The target was an MmcB family DNA repair protein.

Target sequence: MTRPEITVKLSAMIEKKINPHNDPRIYWAKEVTFDYSTDHAVRVDYMRFVPVNNSVSGIEKSDCYCYEVKSSVEDFRSGHGLNFIGDYNYLVMPTDVCAAVSLEIPHYVGIYVPEANDLTCIKKAKRRNRTRPVSEILLMMFRSANRDYRKAVKQLEEMKKND

Starting minibinder sequence: SEEDVTEEDRDLIDQLLAVVDKMAVNPTDELDAEMSALVVRILRSEAGGQYLIKKLQELLGKKKVSRAKLRAILMALEKIREEHARQRAAQ

This is the structural model for those sequences.
């Protein structure tokens, strides 16, 4: 299995794990970019946000979850995507990749590995304060969700033309 | 160094590795507590602690590490880190 094929499979498993019951209080987005158009742009593969409640205080107290896919040892050691900006940060990787790099993973970072068609948490993330304000996190998540919405609308319009 | 590792330390490390194997089969709170207690005892010795980490690294380097075994090894490594942090804070 190639690295892109592994990444696609792990990504599908994350998407199932993030909101398996379609809870409307769970907000998530993929490929969330921070510091866009700078030399220091940061991308997070998946972000999940669940407000404590809808008040400003409740939103500000809510935890942000980040998930980063690493399909190979080389991918992990490249250092890309190892920014861990959330309150809870997870790596998602094949079991053999995890075994090879386990001592290089920061102690507060949690780990998911695939088991059949699901993800198994083999190490829980430890909470640490996020490195970005909640307002920035929500805006960047919204921009990613809006991007994906526009892509879906465009794809639907192409299907109508070809049918 | 390995030469500084006592027979008592080697025995404690063997006991910990056995607990890792048991945790991989059936994780329980009792095994978790036993693992923590062994880590505290082993880490009273710098040589013992270094040898334990080396043994856990050897397990991680084997060709096929099961998900269950990997989870148990990671639990042991986390307890080692926590104990080192506690020792640093006490100085």
């Amino acid at each position: 299995m190639t690295r892109p094929e592994i990444t696609v499979k792990l990504s599908a498993m994350i998407e199932k794990k993030i909101n398996p019951h379609n809870d409307p209080r769970i907000y998530w987005a993929k490929e969330v970019t921070f510091d866009y158009s700078t030399d220091h742009a940061v991308r997070v593969d998946y972000m999940r946000f669940v407000p404590v409640n809808n008040s400003v205080s409740g939103i500000e107290k809510s935890d942000c979850y980040c998930y980063e896919v690493k399909s190979s040892v080389e991918d992990f050691r490249s250092g890309h995507g190892l920014n861990f900006i959330g309150d809870y940060n997870y790596l998602v990787m094949p079991t053999d990749v995890c075994a090879a790099v386990s001592l290089e993973i920061p102690h507060y970072v949690g780990i998911y590995v695939p088991e059949a068609n699901d993800l198994t948490c083999i190490k829980k993330a430890k909470r640490r304060n996020r490195t970005r304000p909640v307002s920035e996190i929500l805006l960047m998540m919204f921009r990613s969700a809006n991007r994906d919405y526009r892509k879906a609308v465009k794809q639907l319009e192409e299907m109508k033309k070809n049918d | 160094s390995e030469e500084d590792v006592t027979e008592e330390d080697r025995d404690l490390i063997d006991q910990l590795l056995a607990v890792v194997d048991k945790m991989a089969v059936n994780p329980t709170d009792e095994l978790d507590a036993e693992m923590s207690a062994l880590v505290v005892r082993i880490l009273r010795s710098e040589a013992g602690g270094q040898y334990l980490i080396k043994k856990l690294q050897e397990l991680l380097g084997k060709k096929k590490v099961s998900r269950a075994k990997l989870r148990a090894i990671l639990m042991a490594l986390e307890k080692i880190r926590e104990e080192h942090a506690r020792q640093r804070a006490a100085q």

All structures and changes in binding described here came from computation rather than experiment.

The first mutant combined L60F, R71W, L74F and E78P. In the starting binder, L60 lay against target A99, R71 and L74 both rested on target I122, and E78 formed a salt bridge with target K126. The mutant was predicted to bind far worse, and it could not be placed reliably on the target. Three bulky rings may have crowded the interface, while proline removed a charge and probably strained binder helix 4.

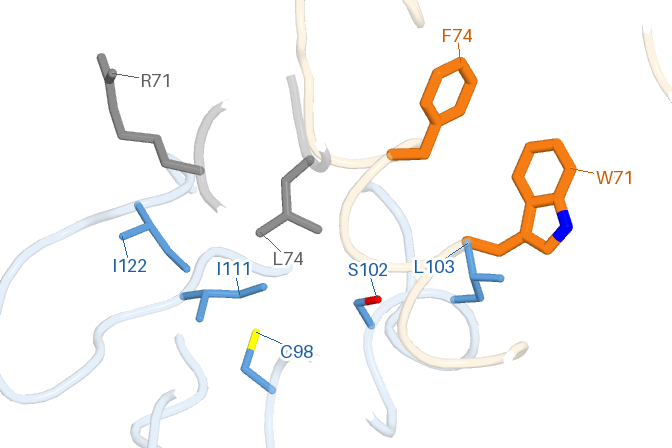
L74F and R71W laid onto the earlier pose near target C98, S102, L103, I111 and I122, with old side chains gray, new ones orange and target residues blue. Only one of the repeated predictions is pictured each time, with dashes for its possible hydrogen bonds; the text goes by what most predictions agree on, which may be fewer bonds.

The second mutant altered helix 4 with L74N, L77F, R81H and E82D, whose original residues contacted target I122, L103, H107 and K126, respectively. The modelled interaction was weaker than at the start. F77 and H81 kept their packing partners, but N74 traded hydrophobic contact for a hydrogen bond to target S102, and D82 lost the salt bridge. Either loss could have contributed.

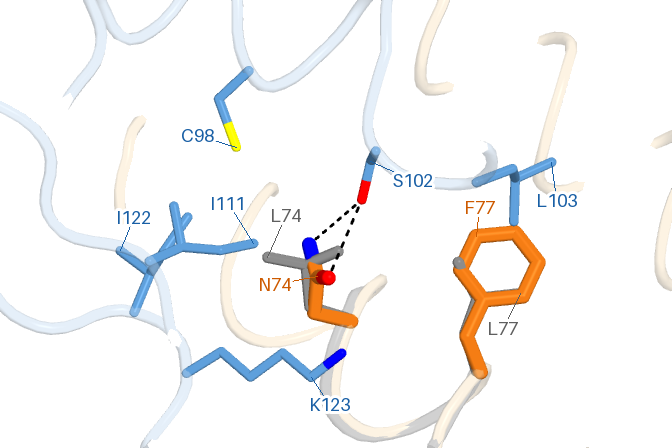
L74N and L77F beside target S102, L103, I111 and I122.

Next, S66G changed a loop residue that grazed target T95, and L74F replaced the leucine on target I122. Predicted binding was worse than for the starting design. G66 remained peripheral, and F74 spread across target C98, S102, I111 and I122, while binder R67 lost its contact with I122. The ring may have unsettled its neighbours, or glycine may have loosened the loop.

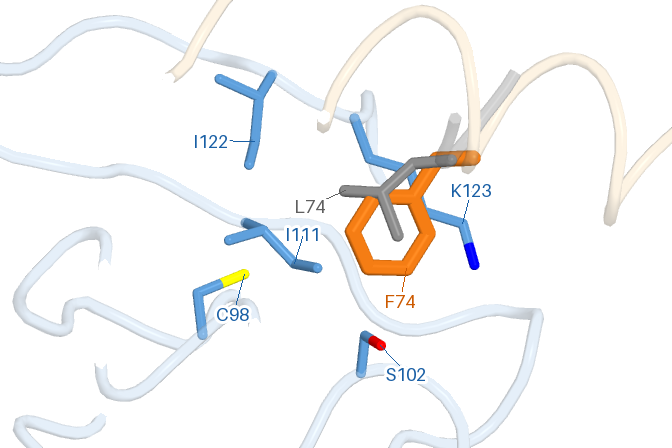
L74F among target C98, S102, I111, I122 and K123.

V65T and E78Y replaced the loop valine touching target A99 and the glutamate paired with target K126. The modelled interaction weakened. T65 made no lasting contact, while Y78 met target S102, I111 and K123 and hydrogen-bonded to the S102 backbone. The binder shifted, giving R71 new contacts but costing Q57 and R67 some of theirs. These gains apparently did not repay the lost packing and charge pairing.

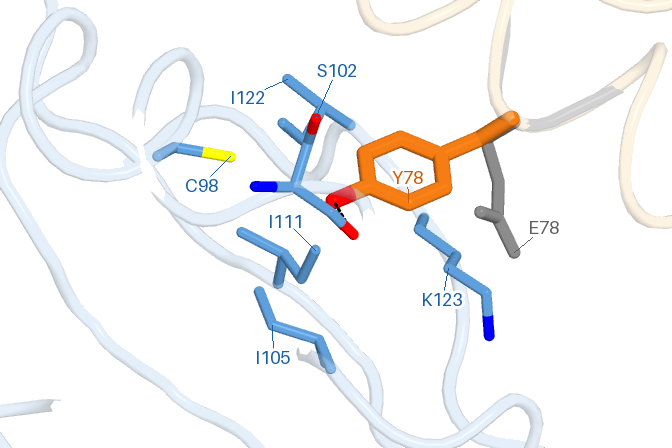
E78Y near target S102, I111 and K123, with the old binder laid onto the new pose.

L70F alone enlarged a helix 4 leucine seated among target C98, A99 and I122. This mutant was predicted to bind far worse than the start, and no dependable bound arrangement emerged. Because phenylalanine is also hydrophobic, the likely difficulty was its size and rigid shape.

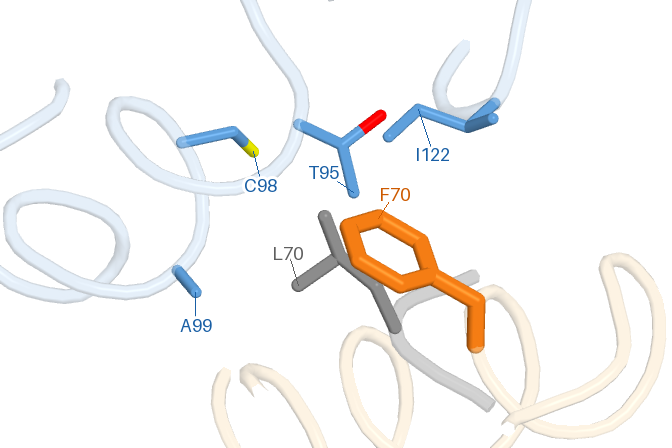
L70F with target T95, C98, A99 and I122.

R81H was then tried alone. The original arginine, on helix 4, leaned on target H107 and lay close to the positive charge of target K126. The mutant was predicted to bind better and became the running best. H81 retained the H107 contact, and binder L74 gained one with target I111. Histidine, being mostly neutral, probably relieved the repulsion while preserving the packing.

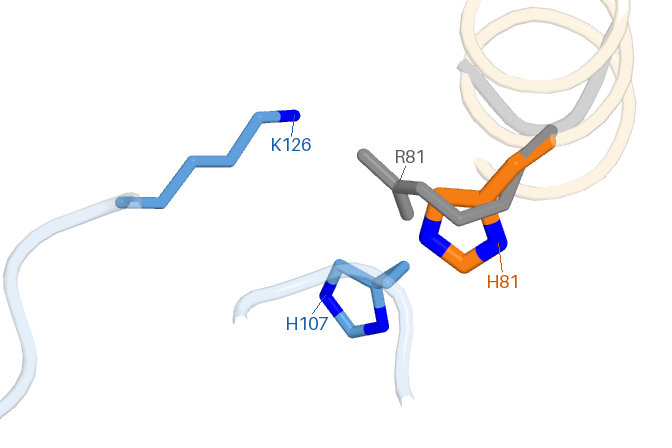
R81H beside target H107 and K126.

With H81 carried forward, E78R reversed the charge of a glutamate that now bridged to both K123 and K126 of the target. The modelled interaction became far weaker, leaving the binder's placement uncertain. An arginine facing two lysines would be expected to turn attraction into repulsion.

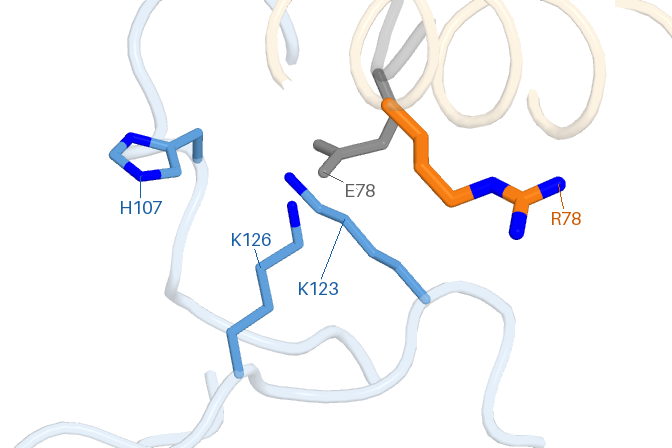
E78R laid onto the earlier pose, with target H107, K123 and K126.

L43F and L60A changed a helix 2 leucine with no stable target contact and the helix 3 leucine on target A99. Predicted binding fell far below the running best. F43 still did not engage the target, and A60 only brushed target A99 and S102. Reduced packing or a disturbance of the binder's own fold could have been responsible, but the pair did not separate these possibilities.

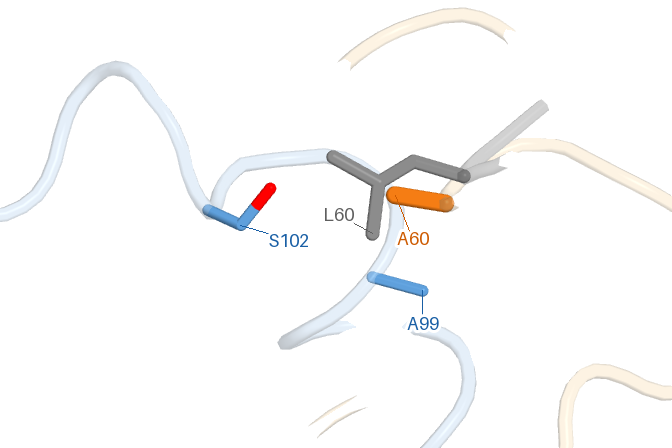
L60A next to target A99 and S102.

Another mutant reworked helix 4 with R67L, L70F, R71K and L74I. Binder R67 had touched target V113 and formed a salt bridge with E115, while the other three clustered around target I122. The mutant was predicted to bind far worse. L67 met target E115 and T120 without a charge pair, F70 and K71 remained on I122, and I74 made only glancing contacts. The lost salt bridge, the bulk at position 70 and looser packing at 74 were all plausible costs.

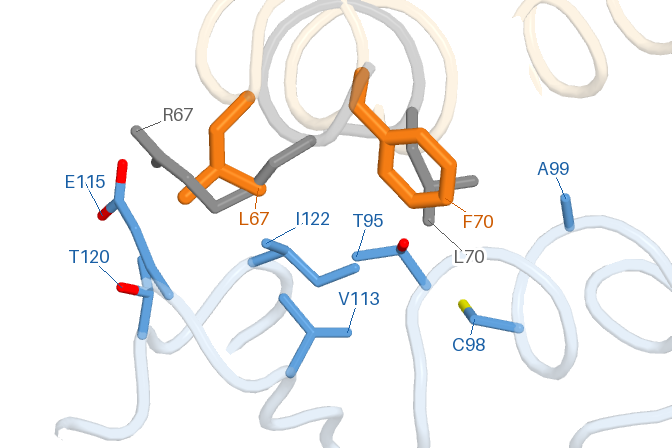
R67L and L70F with target C98, A99, V113, E115, T120 and I122.

L70V and E82S shortened the leucine among target C98, A99 and I122 and removed an acid paired with target K126. The modelled interaction was far weaker than that of the running best, with no trustworthy pose to inspect. Valine may have underfilled the hydrophobic site, and serine could not supply a salt bridge.

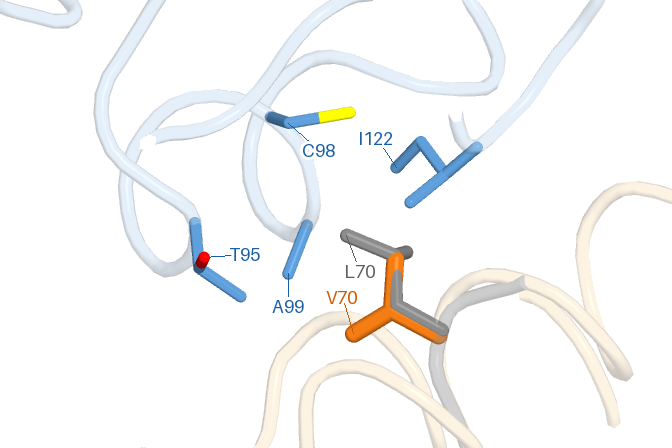
L70V laid onto the earlier pose near target T95, C98, A99 and I122.

Q57L replaced a helix 3 glutamine lying against target L103. Predicted binding became far worse. L57 still touched L103, although binder L74 lost its contact with target I111. These small differences did not explain so large a decline, which suggested some role for glutamine's polar amide.

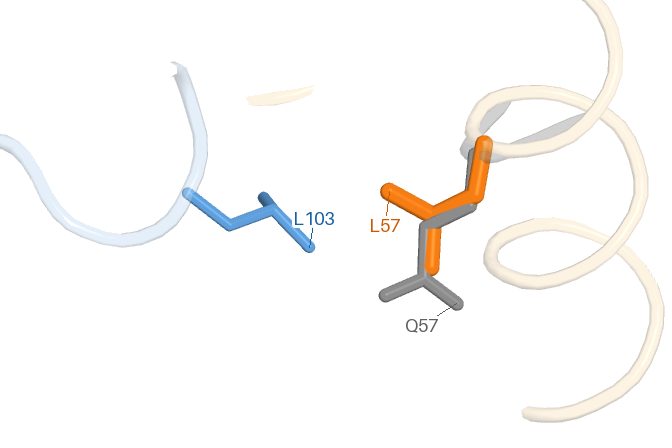
Q57L beside target L103.

L60I exchanged the leucine on target A99 for its isomer. This mutant was predicted to bind far worse. I60 kept the A99 contact, and binder L74 again parted from target I111. Branching nearer the backbone may have altered how helix 3 settled, though the contacts gave little explanation for the size of the effect.

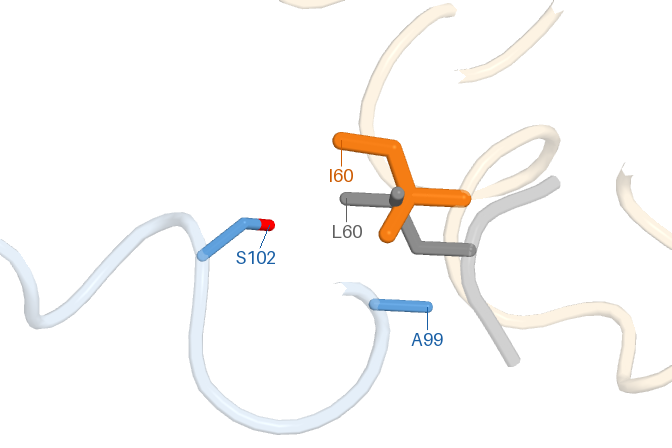
L60I with target A99 and S102.

E78D and A85E, both on helix 4, shortened the acid bridging target K123 and K126 and replaced an alanine that had no regular target partner. The modelled interaction grew stronger, and both mutations joined H81 in the running best. D78 paired with K126, E85 made no lasting contact, and binder L60 gained target S102. The shorter acid may have seated better, or the added negative charge may have attracted the lysines from a distance.

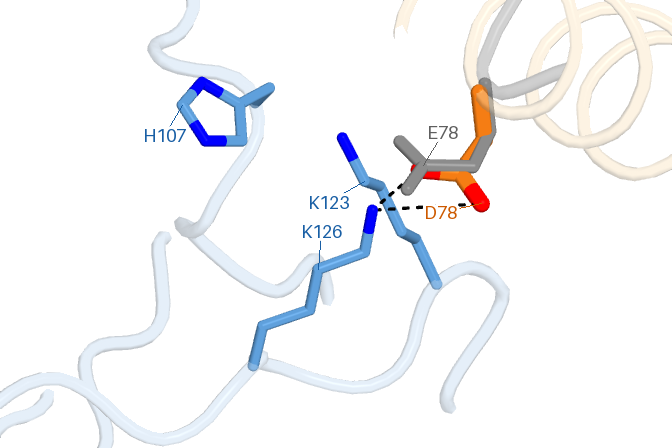
E78D near target H107, K123 and K126.

L70R and D78E then replaced the leucine contacting target T95, C98, A99 and I122 and the aspartate paired with target K126. The mutant was predicted to bind far worse. The binder moved, and R70 reached target E115 for a salt bridge but left C98 and A99, while E78 only skimmed target H107 and K123. A charged side chain probably suited the hydrophobic site poorly, despite new hydrogen bonds elsewhere.

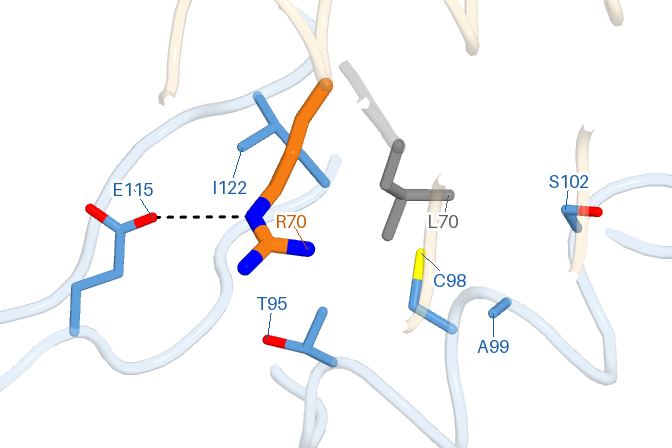
L70R with target T95, C98, A99, E115 and I122.

I53L altered a helix 3 residue that had no consistent contact with the target. Predicted binding was essentially unchanged, so the mutation was not retained. L53 likewise found no steady partner, which probably explained the neutral result, although binder L60 gained a contact with target L103.

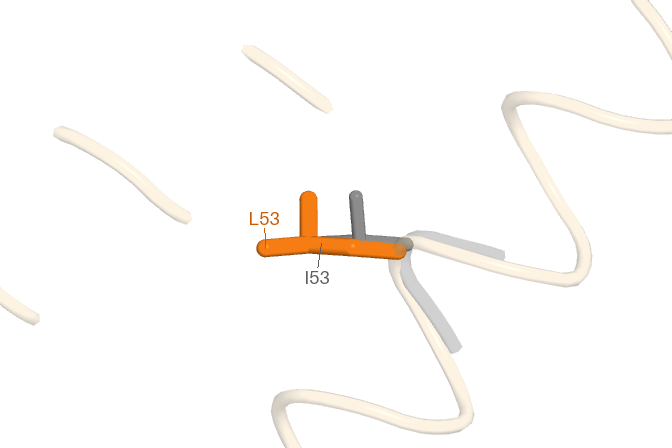
I53L, with no target residue near enough to be drawn.

I53L was then combined with L60A, K64P and L74F. Binder I53 and the loop residue K64 had lacked stable contacts, whereas L60 had touched target A99 and S102, and L74 target I111 and I122. The mutant was predicted to bind better and became the running best. L53 now reached target L103, A60 barely met its former partners, P64 stayed unengaged, and F74 covered target C98, S102, I111, I122 and K123. Binder R67 and R71 gained hydrogen bonds to the target's P114 backbone and T120, respectively, although the salt bridge from binder E82 was among the contacts lost. Since L60A and L74F had each appeared in mutants with weaker predicted binding, context probably mattered. The small alanine may have let the helices settle around the larger ring, with proline stiffening the loop, but no single mutation could be credited.

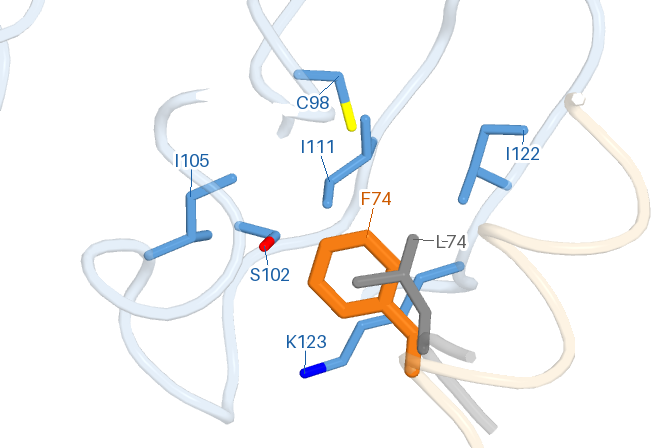
L74F among target C98, S102, I105, I111, I122 and K123.

On this background, L70A trimmed the leucine resting on target C98 and A99. The modelled interaction weakened. A70 only grazed target T95 and I122, and the two newly gained hydrogen bonds disappeared. Binder A60, F74 and L77 picked up contacts, but these apparently could not replace the leucine's packing.

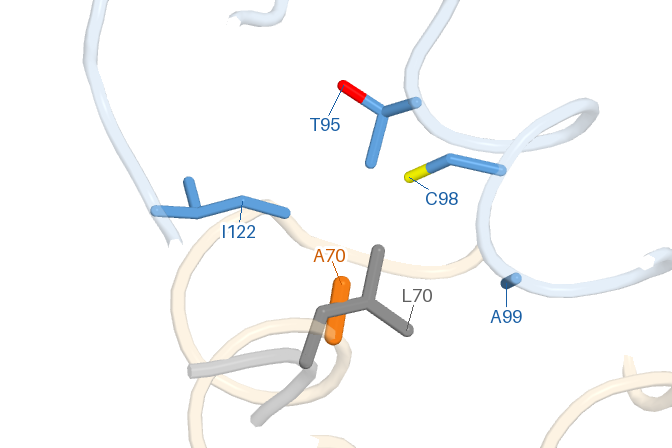
L70A beside target T95, C98, A99 and I122.

The best design overall therefore carried I53L, L60A, K64P, L74F, E78D, R81H and A85E. It was predicted to bind far better than the starting design, through a confidently modelled interface.

Final sequence: SEEDVTEEDRDLIDQLLAVVDKMAVNPTDELDAEMSALVVRILRSEAGGQYLLKKLQELAGKKPVSRAKLRAIFMALDKIHEEHERQRAAQ

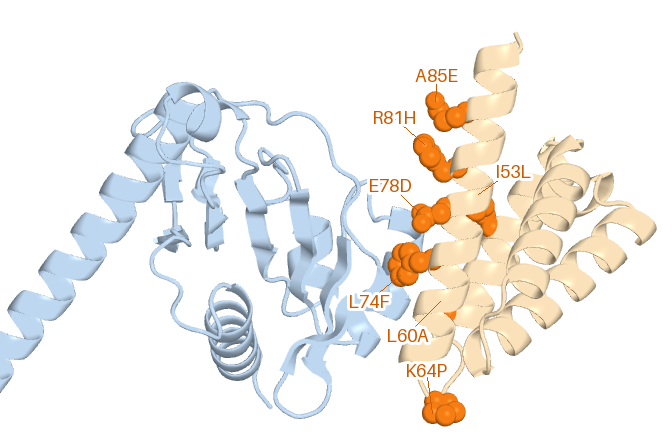
The final complex, with the target pale blue, the binder pale orange and side chains that differ from the start as orange spheres.

Taken together, the predictions favored a binder that laid hydrophobic side chains from helices 3 and 4 across target C98, A99, L103, I111 and I122, with polar partners around them. Binder position 70 called for leucine, as every mutant with a larger, smaller or charged residue there lost ground. Phenylalanine at 74 was favored in the company of L53, A60 and P64, while L53, Q57 and L77 gathered around target L103. At one edge, binder R67 and R71 supplied packing and hydrogen bonds along the target's strands. At the other, the predictions favored an acid at 78, facing target K123 and K126, and histidine at 81 against target H107. They argued against positive charge near those lysines, and against Q57L and L60I, each of which sharply weakened the modelled interaction despite keeping its local contact.